# Changing a minibinder for ATP phosphoribosyltransferase

The target, ATP phosphoribosyltransferase from Eubacteriaceae (possibly a single domain of it): MIKIAVAKGRVAKQAIKLFKEFGITFSEFDLNRKLILNSDDGSVQMVLVKPSDTPIYVETGVCDCGIVGKDILLEDNPDVYRLFPLNIGRCKMCVAGFKGTDIRNMKQIVAASKFVNTAKEYFDGLGIKAKIIKINGSVELAPLLNMSDVIVDIVESGVTLKENGLNVLEEIFDIYSVFIVNKASLKMKHSSLKPFIENLQKASDRMV

The starting binder, 68 residues long: DEEEEEEAAELIDMLFDIAYFLIKNNDPDDKDMEKDLEELEELVDAVDGGGDAKKEFEEFVKELLKAR

Backbone model:
Amino acid sequence: MIKIAVAKGRVAKQAIKLFKEFGITFSEFDLNRKLILNSDDGSVQMVLVKPSDTPIYVETGVCDCGIVGKDILLEDNPDVYRLFPLNIGRCKMCVAGFKGTDIRNMKQIVAASKFVNTAKEYFDGLGIKAKIIKINGSVELAPLLNMSDVIVDIVESGVTLKENGLNVLEEIFDIYSVFIVNKASLKMKHSSLKPFIENLQKASDRMV
Amino acid sequence: DEEEEEEAAELIDMLFDIAYFLIKNNDPDDKDMEKDLEELEELVDAVDGGGDAKKEFEEFVKELLKAR
């Protein structure tokens, strides 16, 4: 039996559609609020987690594998195999702030972000001295209250930014989900994991 | 025994597949990929008991990186 950690919400809904492509179905999904779901054939157990917690479930081996956003992988850099992208959970990592903010002409910047490491690396790569204030939620408040010059955050539609008078200033990278595998599980469960990995990769390649 | 040899062969085959995925889906200069490829090579050698699989794995990785 394969245990897979999957982020709750949109990613889980999309992942289930992908699993169905090779005959793995979860009839109980959306019928209740269970966090641990067995596939109908009993071959796979899906563990529904917060997106930010996905790496720890896989890295510790509680789950053999997982589906996690690139944003979280780059921020946490867990000790797992990062096998291939899945075309699900797409959005963008962005720098946002008030219209007219020209970050390229700033020698130093204050940025608020949940993604401290990502923000630090981005500004370092531009030669900009950055002070990063870690804020786990409602980061849009920081520029509005003059706590920061900009934010670094994921952006899907940009509606929340626009409603608060903020704009995307720069796009840092595209975000998609990545299939990851625990290094020890690969050795210990290779006979079960190999067909699952092959089928998942093939199903993902067919997705347009 | 024969069952253990089959499991070892399956694991080695899977380690080649993992190397393929790492090379295909990560940047050539990715230091985490380089570390993972080195760890996979050592694992191939350990599972094969010092046979030819390590050399085959090295050539496989070399050809995949060259083709990029």

The site combines a strand carrying the target's Tyr81, Arg82, Leu83 and Phe84 with a helical surface running from Lys183 to Gln201. The binder meets it with two helices and their connecting loop. All structures and outcomes here are computed, so each verdict on binding is a prediction, not a measurement.

Each variant is built on, and compared with, the baseline: the best design so far.

## M14F

What happens when an aromatic ring replaces Met14 in the binder's first helix? The result is a predicted gain. Phe14 keeps methionine's contacts with the target's Leu186, His190, Leu193 and Lys194 and also reaches Ile197, probably filling this largely nonpolar patch better. M14F enters the baseline.

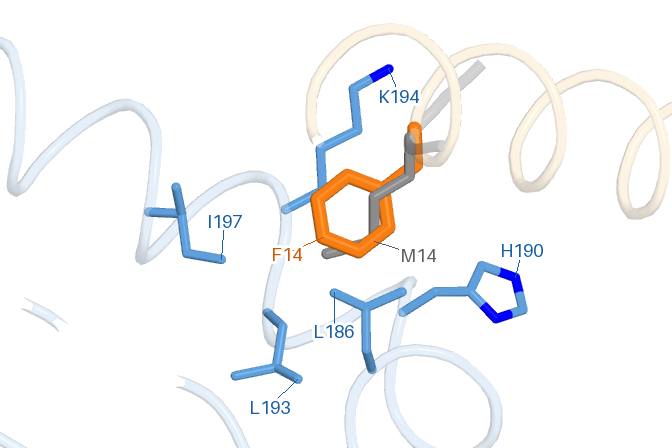
M14F by the target's Leu186, His190, Leu193, Lys194 and Ile197, with the old side chain gray, the new one orange and target residues blue. These views use one predicted model apiece and draw its polar contacts as dashes; the text counts only contacts that most of the models share.

## E39Q

Does Glu39, in the binder's second helix, need its charge? Predicted binding holds steady without it. A salt bridge to the target's Lys183 becomes a hydrogen bond, which seems to serve equally well. The baseline keeps glutamate.

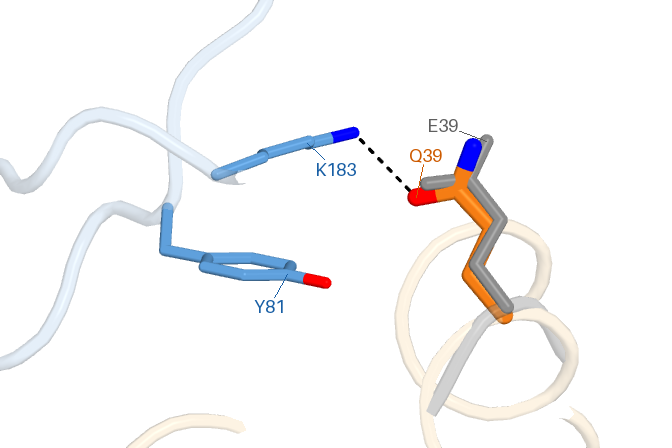
E39Q beside the target's Tyr81 and Lys183.

## D13E, D32N and A46E

What comes of these polar changes across both helices? They bring a large predicted gain and become part of the baseline. Glu13 forms a salt bridge with the target's Lys194, which aspartate only grazed. Asn32 retains a hydrogen bond to the target's Asn77, and Glu46 finds no steady partner.

Meanwhile, Asp27 in the binder's loop picks up a salt bridge to the target's Lys70 and a hydrogen bond to Tyr176. These may help, but no single change can take the credit.

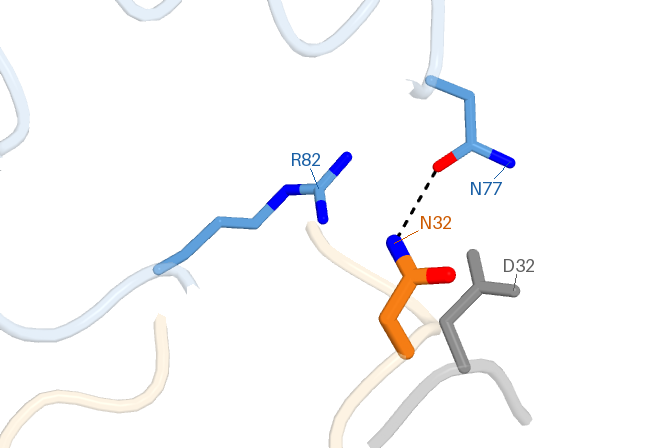
D32N near the target's Asn77 and Arg82.

## F21I

Can isoleucine stand in for the first helix's Phe21? It can, with no predicted gain or loss. The ring lay against the target's Leu83, Phe84, Ile197 and Gln201, while isoleucine holds only Leu83, and the binder's Asp27 loses its partners. New contacts from the binder's Leu22 and Asn26 may compensate. The baseline stays.

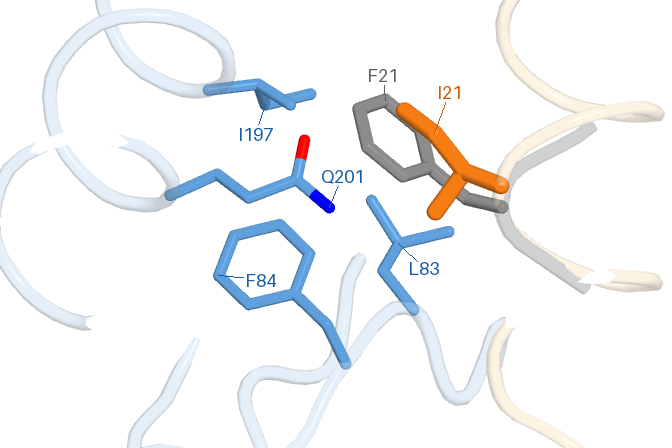
F21I with the target's Leu83, Phe84, Ile197 and Gln201.

## I18V, F21E and E39Q

How does the binder fare with a smaller residue 18, an acidic 21 and a neutral 39? The prediction is essentially unchanged. Val18 keeps the target's Leu186 but lets go of Leu83, which the binder's Leu22 now touches. Glu21 trades packing for a hydrogen bond to the target's Gln201, and Gln39 again bonds to Lys183. Nothing is carried forward.

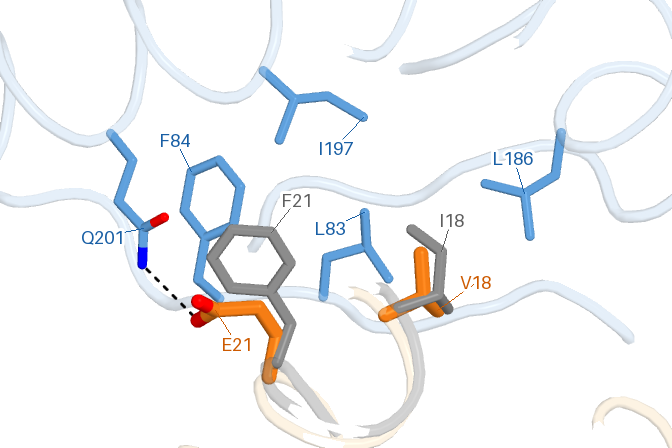
F21E and I18V among the target's Leu83, Phe84, Leu186, Ile197 and Gln201.

## F21L, L22M and L43I

What about swapping nonpolar side chains in both helices? This variant earns a predicted gain and becomes the baseline. Leu21 and Ile43 make lighter contact than their predecessors, but Met22 settles against the target's Tyr81 and Leu83, which leucine merely brushed. The binder's Glu39 also hydrogen-bonds to Tyr81. Methionine's flexible reach is a plausible contributor, though it is not tested alone.

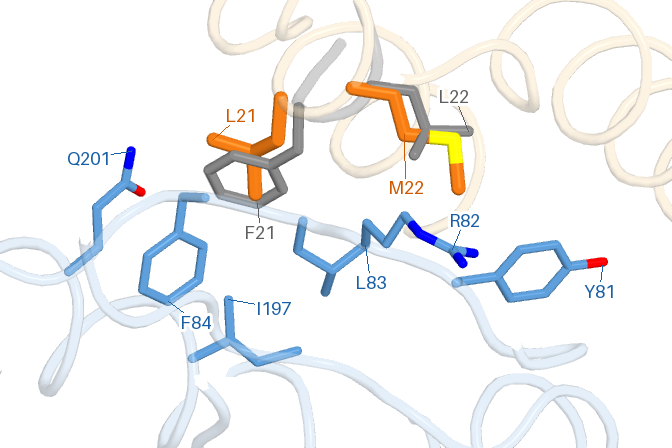
F21L and L22M by the target's Tyr81, Arg82, Leu83, Phe84, Ile197 and Gln201.

## M22S, K24R and D30E

What follows from serine at 22, with conservative swaps at 24 and 30? A predicted loss follows, so the baseline stands. Serine gives up methionine's packing on the target's strand, and Glu30 in the loop drops aspartate's salt bridge to the target's Arg82. Arg24, like lysine, hardly meets the target. Either missing interaction could matter.

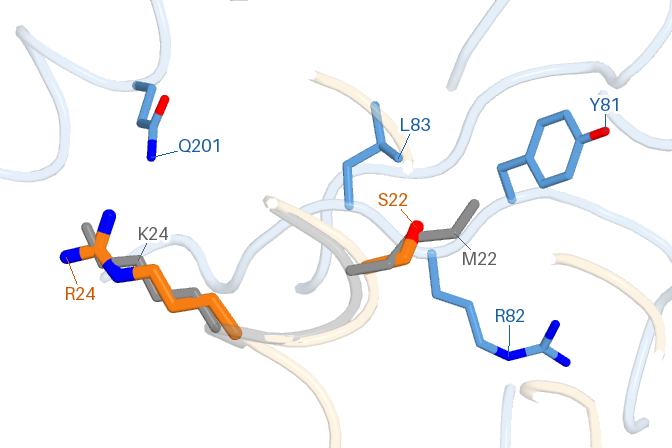
M22S and K24R near the target's Tyr81, Arg82, Leu83 and Gln201.

## N32Q

Does one extra methylene at the binder's position 32 matter? It does, producing a predicted loss. Glutamine rests on the target's Arg82 instead of hydrogen-bonding to Asn77, and the binder's Asp27 parts from the target's Lys70. The shorter side chain seems to fit better, and Asn32 stays.

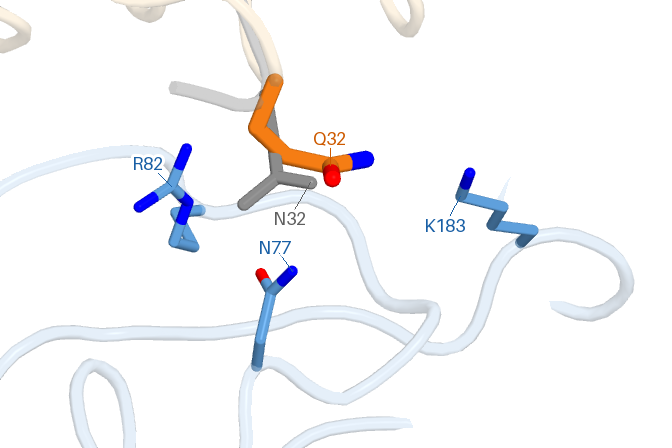
N32Q with the target's Asn77, Arg82 and Lys183.

## M22Q, D27P and E42D

How do an amide at 22, a loop proline and a shorter acid at 42 perform? The trio is set aside with a predicted loss. Gln22 keeps the target's Tyr81 and bonds to Arg82's backbone, but leaves Leu83. Pro27 has none of aspartate's contacts, and the binder's Asp29 also releases the target's Lys70 and Leu74. Residue 42 has no steady contact in either form, so suspicion falls on the other changes.

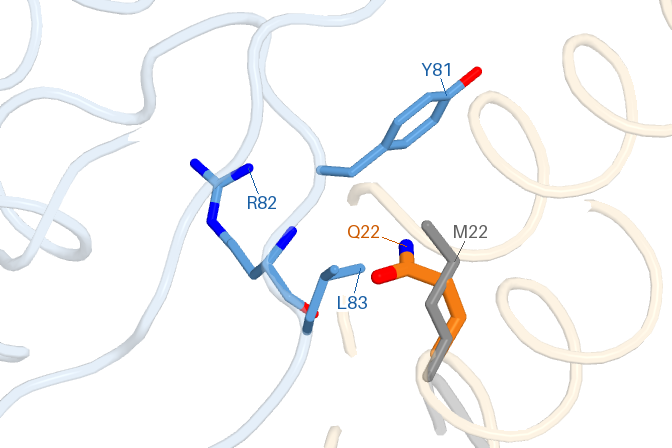
M22Q beside the target's Tyr81, Arg82 and Leu83.

## E7L, L21Q and D29E

What if the first helix takes leucine at 7 and glutamine at 21, while the loop's Asp29 lengthens? The outcome is a predicted loss, leaving the baseline intact. Leu7 withdraws from the target's His190, and Gln21 adds a hydrogen bond to Gln201. Both loop salt bridges to the target's Lys70 vanish, suggesting that charge alone is insufficient at 29.

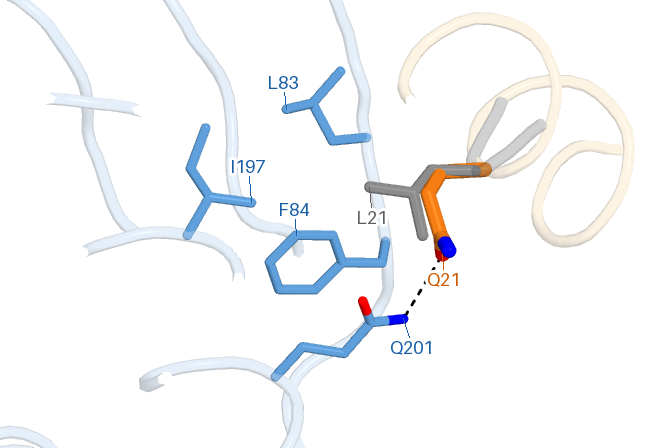
L21Q facing the target's Leu83, Phe84, Ile197 and Gln201.

## I18M, D27K and I43L

What does reversing a loop charge do alongside two nonpolar swaps? The predicted loss is large, and the variant is dropped. Met18 adds the target's Ile197 to its contacts, and Leu43 leans on Lys187. However, Lys27 has no steady partner and the binder's Asp29 detaches. Repulsion from the target's Lys70 may outweigh the added packing.

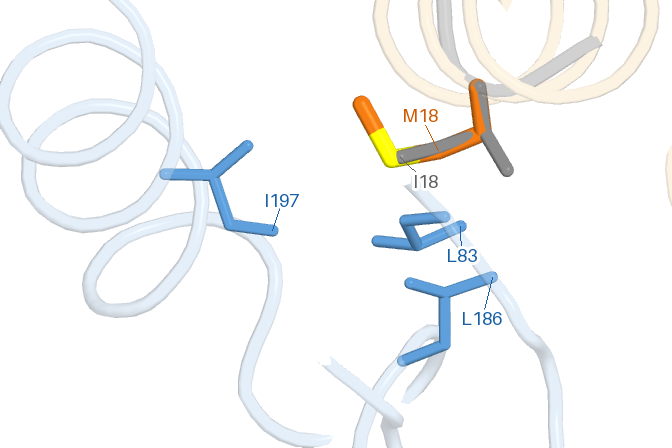
I18M by the target's Leu83, Leu186 and Ile197.

## D36Y

Can tyrosine replace the second helix's Asp36? It comes at a predicted loss, so aspartate remains. The ring packs against the target's Val80, Tyr81 and Lys183 and hydrogen-bonds to Asp79. Yet the salt bridge to Lys183 goes, as do the contacts of the binder's Asp27. A compact acid appears to suit this spot better.

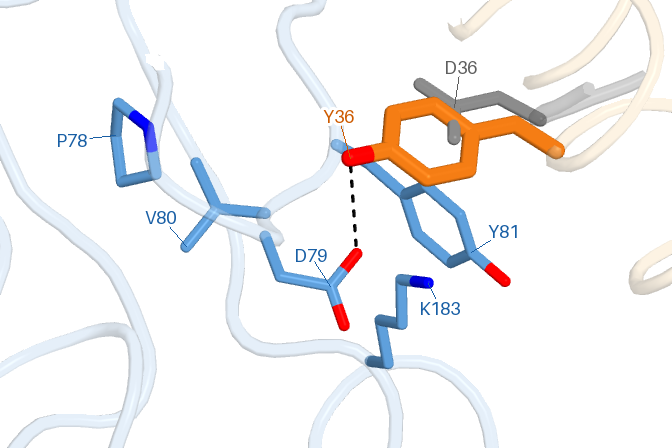
D36Y among the target's Pro78, Asp79, Val80, Tyr81 and Lys183.

## K35T

What does threonine do in place of the binder's Lys35? Predicted binding stays level, and the baseline with it. Lysine sat near the target's like-charged Lys183, whereas threonine makes no steady contact. Any repulsion was presumably minor.

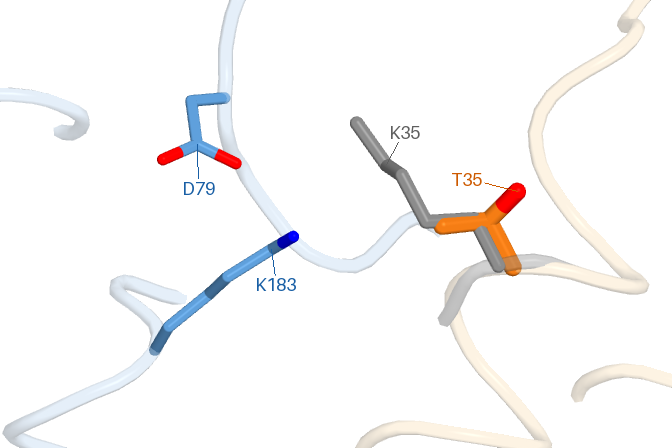
K35T near the target's Asp79 and Lys183.

## L11I, L21M and D30N

How do two nonpolar swaps in the first helix combine with a neutral residue 30? They give a large predicted loss and are not kept. Met21 packs more fully on the target's Phe84, Ile197 and Gln201. But Ile11 loses the target's Lys187, and Asn30 touches Arg82 without a salt bridge. That missing charge is a plausible cause, though not an isolated one.

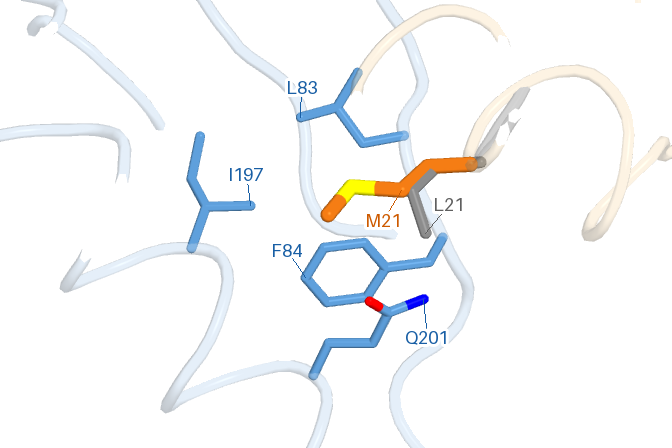
L21M against the target's Leu83, Phe84, Ile197 and Gln201.

## L21K, D29E and N32Y

What about lysine at 21, glutamate at 29 and tyrosine at 32? Another large predicted loss leaves the baseline in place. Lys21 reaches the target's Ile197 and Gln201, but Glu29 abandons Lys70 and Leu74. Tyr32 moves from the target's Asn77 onto Arg82, perhaps displacing the binder's Asp30, whose salt bridge disappears.

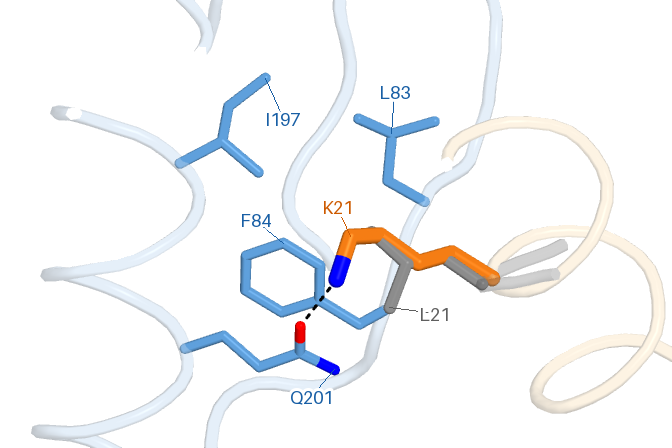
L21K with the target's Leu83, Phe84, Ile197 and Gln201.

## E13Y, M22T and D36W

How do aromatics at 13 and 36 fare with threonine at 22? They show a predicted loss and go no further. Tyr13 replaces a by now marginal contact with nothing steady, and Thr22 scarcely reaches the target's strand. Trp36 lies on the target's Tyr81 and Arg82 but, like tyrosine, sacrifices the Lys183 salt bridge. The binder's Asp27 again comes loose.

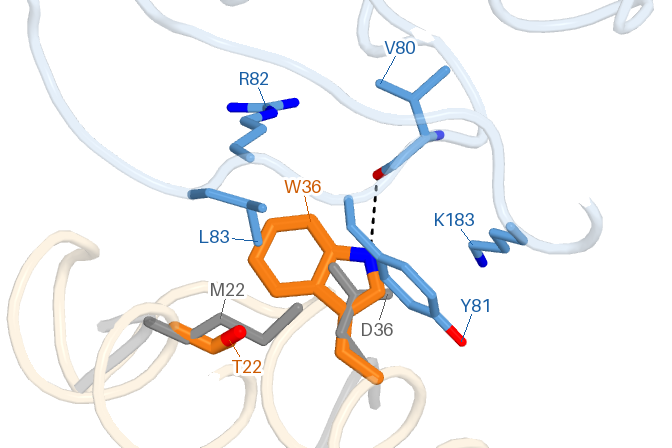
D36W and M22T by the target's Val80, Tyr81, Arg82, Leu83 and Lys183.

## F14D, I18Y and M22D

What happens with acids at 14 and 22 and tyrosine between them? The predicted loss is large, and the changes are discarded. The modelled binder has no reliable placement, so new contacts cannot be read. Putting charges against the nonpolar surface around the target's Leu83 and Leu186 is a likely problem.

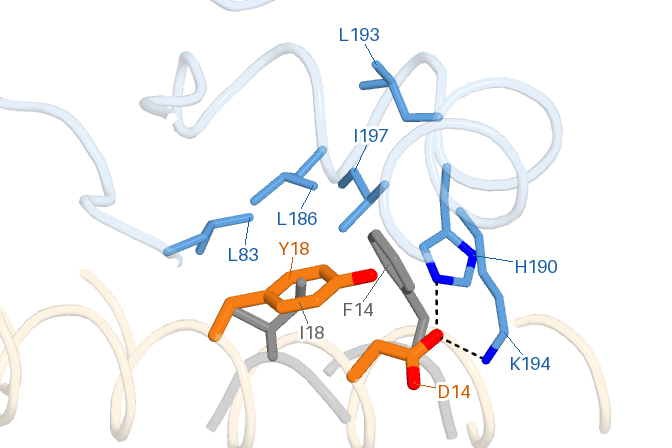
F14D and I18Y near the target's Leu83, Leu186, His190, Leu193, Lys194 and Ile197.

## What this target wants

The best design carries D13E, M14F, F21L, L22M, D32N, L43I and A46E: DEEEEEEAAELIEFLFDIAYLMIKNNDPDDKNMEKDLEELEEIVDEVDGGGDAKKEFEEFVKELLKAR

It shows a large predicted gain over the start, with a confidently modelled interface.

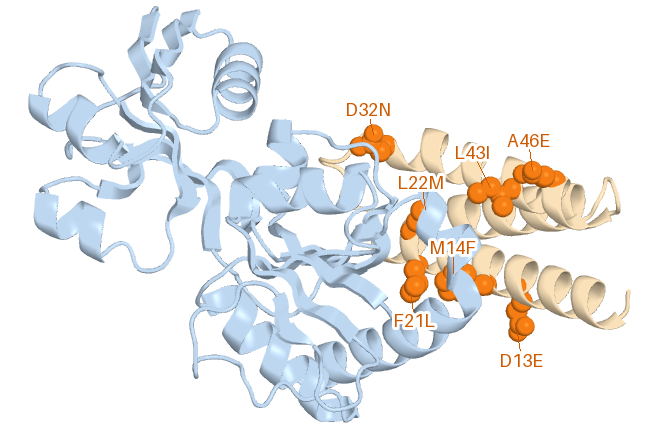
The final complex, with the target pale blue, the binder pale orange and side chains that differ from the start as orange spheres.

The predictions favor a nonpolar face on the binder's first helix: Phe14 over the target's Leu186, His190 and Ile197, Ile18 on Leu83 and Leu186, and Met22 on Tyr81 and Leu83. Of these, only Phe14 is tested alone.

Around that face they favor short polar side chains. The binder's Asp27 and Asp29 pair with the target's Lys70, Asp30 with Arg82, Asn32 with Asn77, and Asp36 with Lys183. Binder positions 35 and 39 tolerate neutral replacements, and 21 does not need its ring.

The computed results argue against bulkier residues at 32 and 36. More tentatively, since these changes came in groups, they discourage acids in the nonpolar face, polar residues at 22, and lengthening or replacing the loop's aspartates.